Scientist: The target is the PRC barrel domain of ribosome maturation factor RimM from Moorella thermoacetica: EGHYYIYQLLGSRVYTTGGEFLGILRDILATGANDVYVVRNEDAGEILIPALKTVVRQVDLARKEIRVELPPGL

The starting binder is a nanobody: QVQLVETGGGLVQPGGSLRLSCTASGFTIIDSIMYWVRQAPGKGLEWLSGIIPAIDYKSYARSVKGRFTISRDNAKNTLYLQMNSLQPDDTAVYFCVKVNEDAEDYDGDLYWGQGTQVTVSS

This is the structural model for those sequences.
């Protein structure tokens, strides 16, 4: 479950589960343990989001949207 | 047991520099994704910088790029944030964060230090 090819995810708009826009997924980095989403926001720079089940909560390929649960205030 | 202890905060004048340290125990930083985040008074948490040591990758928020530098000392198991050209808006509690990457522990928890206060005031 959650098996996606990189080309399916790049360009997705990334939001928190609370609806906050974090940026656009610009790259996915392999680290040996888990992938890391590189999310770029024009105003905030780059955010590294680990592609873990408890962090990446929803992927909507049709809408090109990804929902993530971050610690409070991230 | 994972522990992160931040040190190096304090009071500094505008334009000054500080170097924050985060000493880790219970894991090896060379294999870990780690962040620096801060919380200014009355504001939410702000991600500042991250490091992925396995692929030698560093990233910075636009607000700090060019002024802050993330680095590590693997022998001391310590993560650093060098902060230059500090301004009053940099006043915050600064936290070191480790991503839980254990495949057996797939819940994706983040581990946080207790934070260190940085105050930039003339």

How does it sit on the target?

Colleague: The prediction cannot place it with any confidence. All structures here are computed rather than measured, and each effect on binding is a judgment drawn from the modelled interface. Numbering runs sequentially along each chain, without an antibody scheme, and residues are the binder's unless I assign them to the target.

Scientist: What happens with Ala54→Asn, Tyr106→Pro and Leu110→Tyr together?

Colleague: They are predicted to be very helpful, and this becomes the working design. The nanobody now has a defined pose. Asn54 in CDR2 lies against target Thr31 and hydrogen-bonds to its backbone, which an alanine side chain cannot do. In CDR3, Tyr110 rests on target Pro72, a common pairing of aromatic ring and proline, while Pro106 makes no consistent contact. None of the three can take the credit alone.

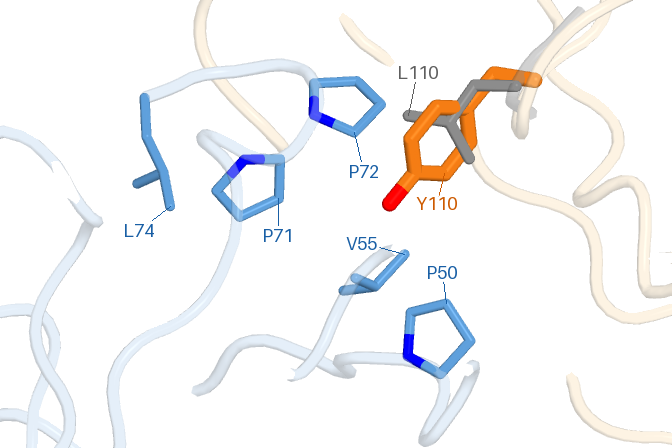
Leu110→Tyr near target Pro71, Pro72 and Leu74, with the old side chain gray, the new one orange and target residues blue. Each close-up shows one of several predicted models, with close polar atoms joined by dashes; some don't hold up in repeat predictions, and the text doesn't count them.

Scientist: And Tyr35→Leu, in CDR1?

Colleague: That is predicted to be severely harmful, so tyrosine stays. Tyr35 hydrogen-bonds to the backbone of target Leu48 and presses against target Leu48 and Pro72. Leucine holds none of these contacts, probably because it lacks both the reach and the hydroxyl.

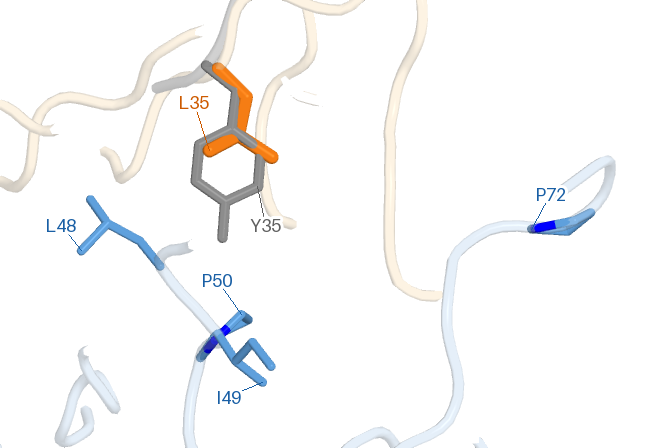
Tyr35→Leu beside target Leu48, Pro50 and Pro72.

Scientist: What does Glu101→Asp do in CDR3?

Colleague: It is predicted to be harmless, with no real gain, and is not kept. Glu101 hydrogen-bonds with target Asn34, whereas the shorter aspartate lies against target Ala33. New hydrogen bonds elsewhere, including one from Tyr57 to target Arg40, may offset the loss.

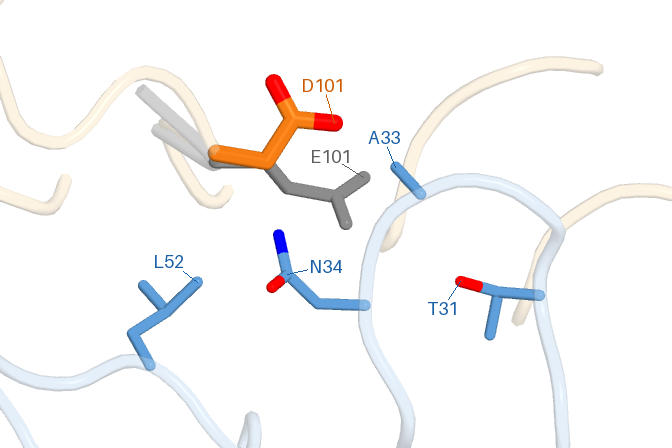
Glu101→Asp with target Ala33, Asn34 and Leu52.

Scientist: How about Tyr35→Val?

Colleague: Valine is predicted to be very harmful and is dropped. Without the tyrosine spanning target Leu48 and Pro72, the nanobody cannot be reliably placed. Together with the leucine result, this suggests that being hydrophobic is not enough here.

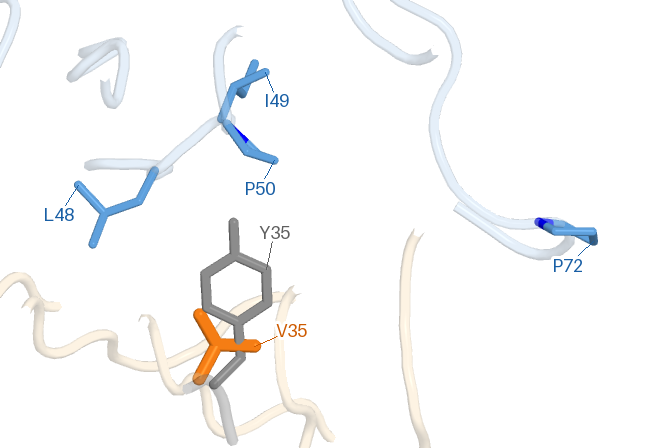
Tyr35→Val near target Leu48, Ile49 and Pro72.

Scientist: What comes of Ile52→Ala, in CDR2?

Colleague: This substitution is predicted to be helpful and joins the working design. Isoleucine sits against target Thr31, Val36 and Leu48, while alanine only grazes the latter two. However, Ile33 now settles on target Leu48 and Pro50, and Val37 reaches target Leu74. Removing bulk may let the neighbours fit this hydrophobic surface better.

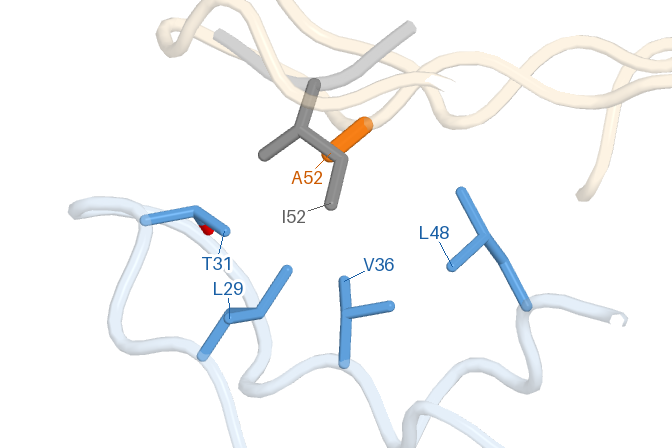
Ile52→Ala facing target Thr31, Val36 and Leu48.

Scientist: And Ile33→Trp, in CDR1?

Colleague: It is predicted to be strongly harmful, so it is rejected. Isoleucine rests on target Leu48 and Pro50, but with tryptophan no dependable pose emerges. The double ring is plausibly too large for that space.

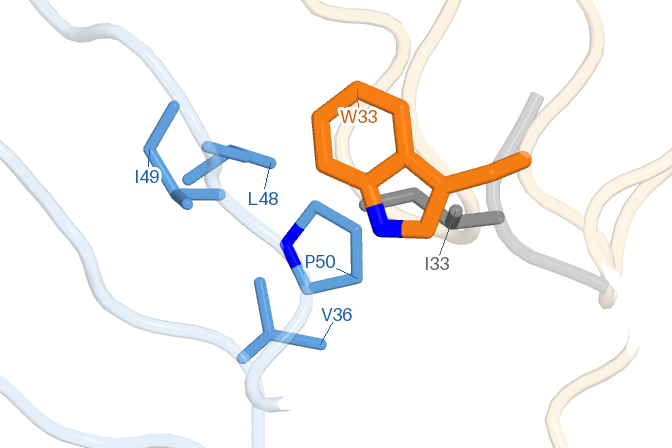
Ile33→Trp beside target Val36, Leu48 and Pro50.

Scientist: What about combining Pro53→Val, Glu101→Asp and Tyr110→Leu?

Colleague: The combination is predicted to be very harmful and is discarded. In the working design, Pro53 touches target Thr31, Ala33 and Val36, and Glu101 lies on target Leu52. Tyr110 meets target Leu70 and Pro71 and hydrogen-bonds to the backbone of target Glu69. With all three changed the pose becomes uncertain, and the blame cannot be divided.

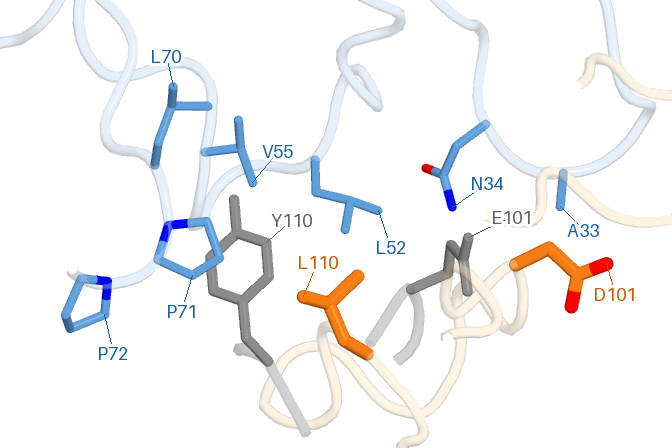
Tyr110→Leu and Glu101→Asp with target Asn34, Leu52, Leu70 and Pro71.

Scientist: How do Asn54→Val, Asp105→Tyr and Tyr110→Leu fare?

Colleague: Together they are predicted to be harmful, and none is kept. Val54 loses the hydrogen bond to target Thr31, and Leu110 loses the one to target Glu69, though it touches target Pro71 and Leu74. Position 105 has no stable contact either way. Losing those bonds to the target backbone could explain the result, but the trial isolates neither.

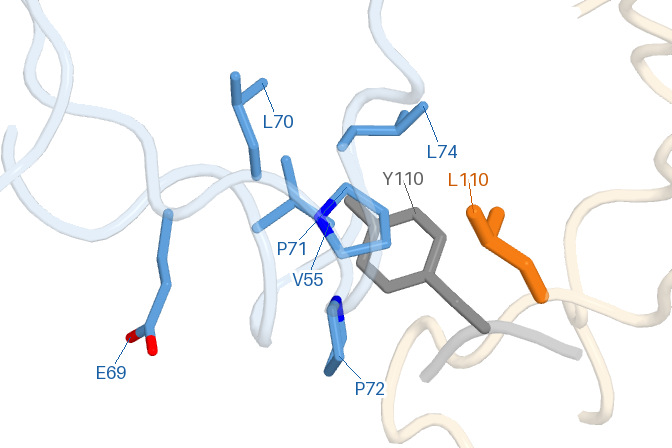
Tyr110→Leu among target Glu69, Leu70, Pro71 and Leu74.

Scientist: And Ile51→Trp with Ala52→His and Glu101→Tyr?

Colleague: That set is predicted to be severely harmful and is left out. Beforehand, Ile51 and Ala52 just brush target Leu48, and Glu101 contacts target Leu52. Afterwards there is no trustworthy placement. Crowding by the rings is plausible, though any of them could be responsible.

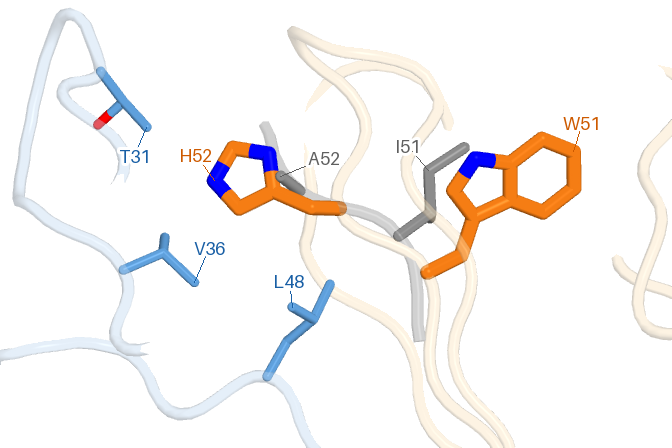
Ala52→His and Ile51→Trp near target Thr31, Val36 and Leu48.

Scientist: What does Glu101→Asp do alone, now that position 52 is alanine?

Colleague: Here it is predicted to be harmful, so glutamate remains. Both side chains touch target Leu52, so the local contact does not explain it. Elsewhere, Asp109 comes close to target Glu69, pairing negative charges, and Leu45 leaves target Gly73. The cost may be indirect, and it appears to depend on the surrounding design.

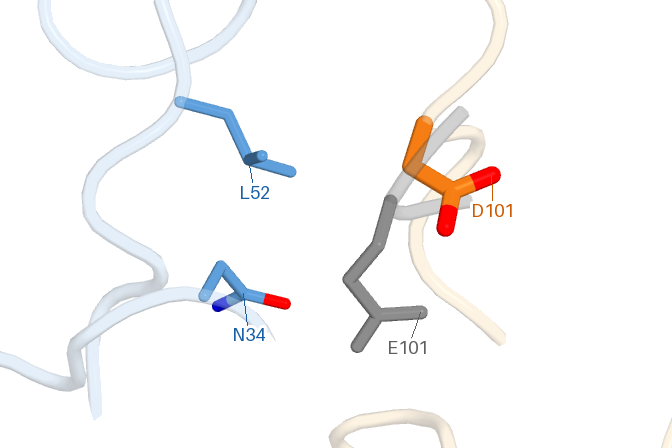
Glu101→Asp beside target Asn34 and Leu52.

Scientist: What about Val99→Ala, in CDR3?

Colleague: Alanine is predicted to be harmful there and is not adopted. Valine sits against target Pro50, which alanine scarcely reaches, and Val37 and Leu45 lose target Leu74. Valine's branches seem to supply useful hydrophobic packing.

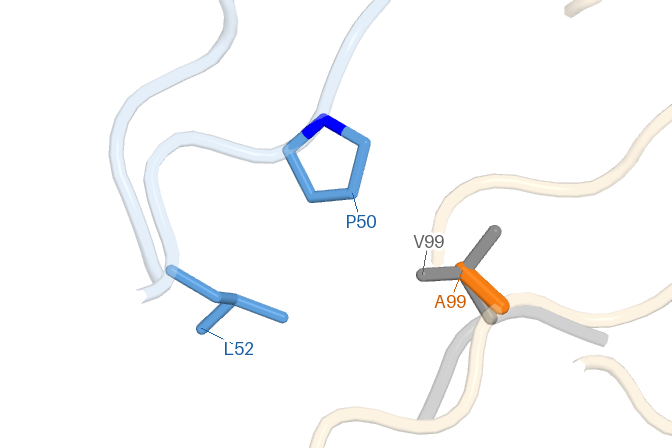
Val99→Ala with target Pro50 and Leu52.

Scientist: How does the trial of Ile33→Met, Ala52→Tyr and Tyr110→Met go?

Colleague: It is predicted to be very harmful, leaving the working design unchanged. The original residues touch the target around Leu48 and Pro71, whereas the variant has no settled pose. Tyrosine at 52 may overfill a spot where alanine outranks isoleucine, but the methionines could also contribute.

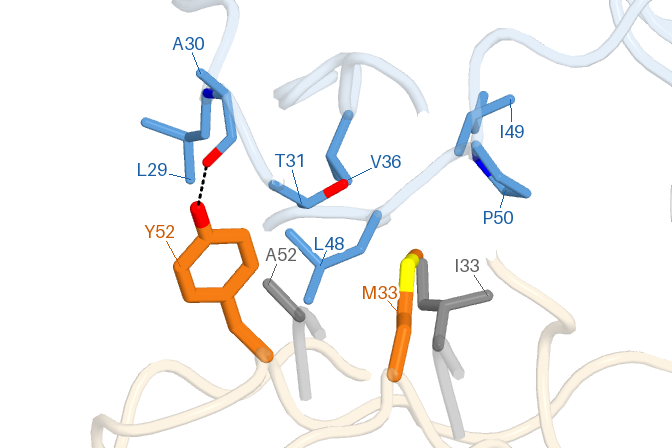
Ile33→Met and Ala52→Tyr facing target Thr31, Val36, Leu48 and Pro50.

Scientist: And Asn100→Tyr, in CDR3?

Colleague: That is predicted to be slightly harmful and is set aside. Asparagine has no regular target contact, and tyrosine only skims target Leu52. Meanwhile Glu101 loses that same leucine and Ile33 loses target Leu48, which looks like a poor exchange.

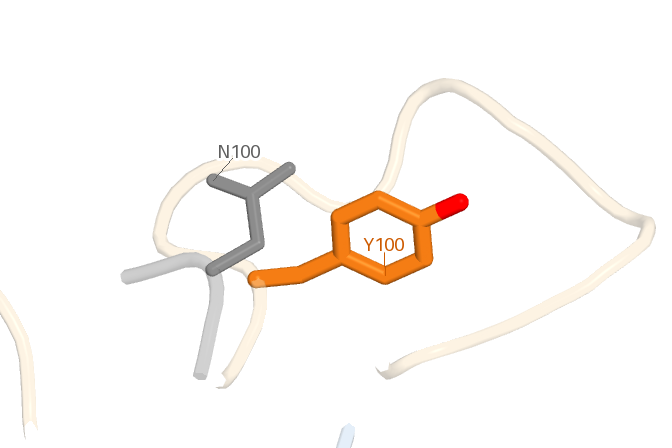
Asn100→Tyr, with no target residue near enough to draw.

Scientist: What does Ile33→Leu do?

Colleague: Leucine is predicted to be helpful and is carried forward. Both isomers contact target Leu48 and Pro50, so the contacts offer no clear explanation. Different branching may adjust how the nanobody sits: Glu101 gains a hydrogen bond to target Asn34 and Arg62 meets target Asp43, although Val37 loses target Leu74.

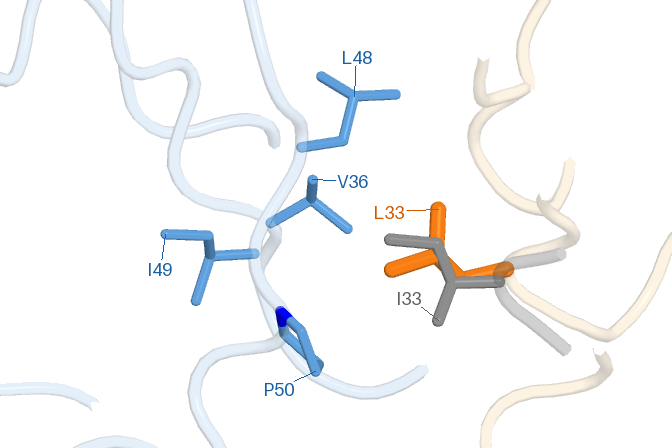
Ile33→Leu near target Val36, Leu48 and Pro50.

Scientist: How about Gly108→Asp, in CDR3?

Colleague: It is predicted to be slightly helpful and enters the working design. Neither residue consistently touches the target, so the effect is probably indirect, perhaps through a less flexible loop. Tyr35 regains target Pro72, and framework Trp47 forms a backbone hydrogen bond with target Gly73, while Glu101 loses its bond to target Asn34.

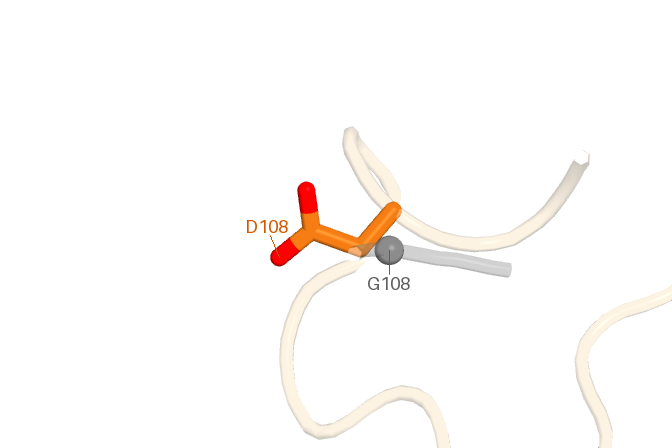
Gly108→Asp, with no target residue within drawing range.

Scientist: And Gly50→Val, in CDR2?

Colleague: This one is predicted to be strongly harmful, so glycine stays. Glycine only grazes target Leu48. Valine makes fuller contact, but Leu33 loses that same residue, Tyr35 loses target Pro72, and Trp47 loses target Glu46. The added side chain may act as a wedge that displaces its neighbours.

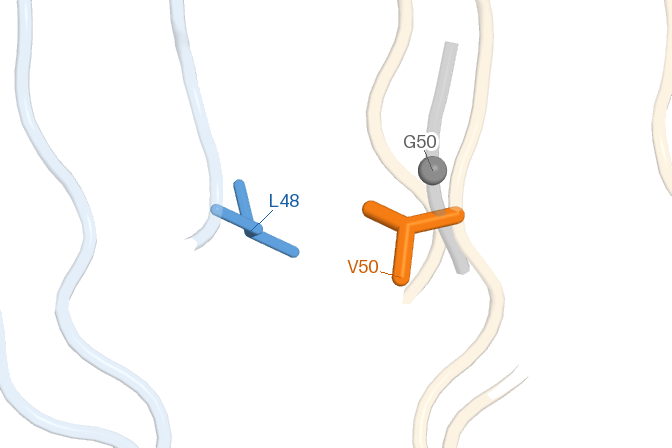
Gly50→Val beside target Leu48.

Scientist: What happens with Tyr110→Phe?

Colleague: It is predicted to be harmless, ranking about level, and is not kept. Tyrosine rests on target Pro72 in this design, while phenylalanine lies against target Leu70, Pro71 and Leu74. The hydroxyl seems dispensable here, as either ring can find nonpolar partners along this loop.

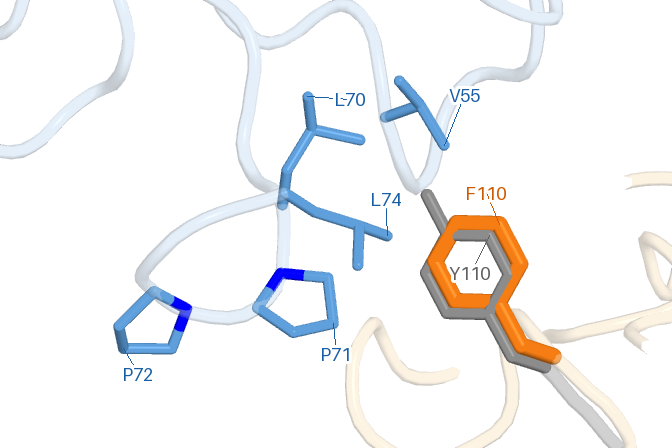
Tyr110→Phe among target Leu70, Pro71, Pro72 and Leu74.

Scientist: And Pro106→Ile, Asp109→Leu and Tyr110→Phe together?

Colleague: They are predicted to be harmless but bring no advantage, so the working design stands. Pro106 touches target Thr54 and Glu69, whereas Ile106 runs along target Glu69 to Pro71. Leu109 trades aspartate's hydrogen bond to target Thr54 for packing against target Val55 and Pro71. The ring at 110 moves from target Pro72 to Pro71 and Leu74. New hydrophobic contact may balance what is lost.

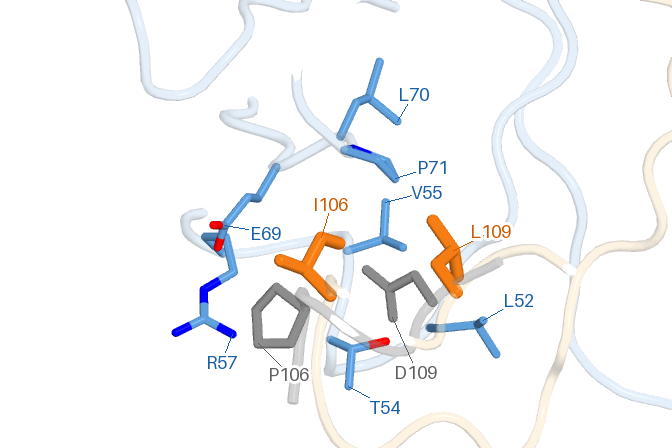
Pro106→Ile and Asp109→Leu with target Thr54, Val55, Glu69 and Pro71.

Scientist: Which design ranks best overall?

Colleague: The one carrying Ile33→Leu, Ile52→Ala, Ala54→Asn, Tyr106→Pro, Gly108→Asp and Leu110→Tyr. It ranks far above the start, with a confidently predicted interface: QVQLVETGGGLVQPGGSLRLSCTASGFTIIDSLMYWVRQAPGKGLEWLSGIAPNIDYKSYARSVKGRFTISRDNAKNTLYLQMNSLQPDDTAVYFCVKVNEDAEDPDDDYYWGQGTQVTVSS

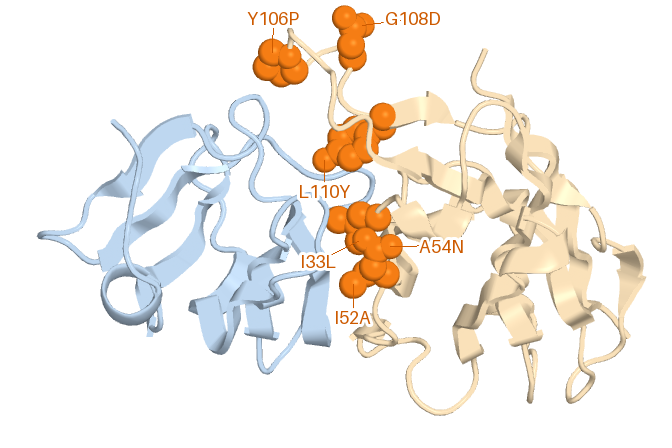
The whole final complex, with the target pale blue, the binder pale orange and side chains that differ from the start as orange spheres.

Scientist: So what does this target want from a binder?

Colleague: The predictions favor a close hydrophobic fit over the target strands bearing Val36, Leu48 and Pro50. That means leucine at 33, valine at 99, and tyrosine at 35, which also hydrogen-bonds to the target backbone. Beside them, small residues are preferred: glycine at 50 and alanine at 52.

Around that centre, Asn54 hydrogen-bonds to target Thr31, Trp47 to target Gly73, and Tyr57, Ser59 and Tyr60 to target Glu46, though no trial tests these individually. Glutamate is the safer choice at 101, against target Leu52. Either tyrosine or phenylalanine suits 110, on the target loop around Pro71, and 106 and 109 tolerate hydrophobic replacements alongside that phenylalanine.

The predictions argue against tryptophan at 33, smaller aliphatic residues at 35, trimming 99, and added bulk at 50 or 52, where extra contact can come at the neighbours' expense.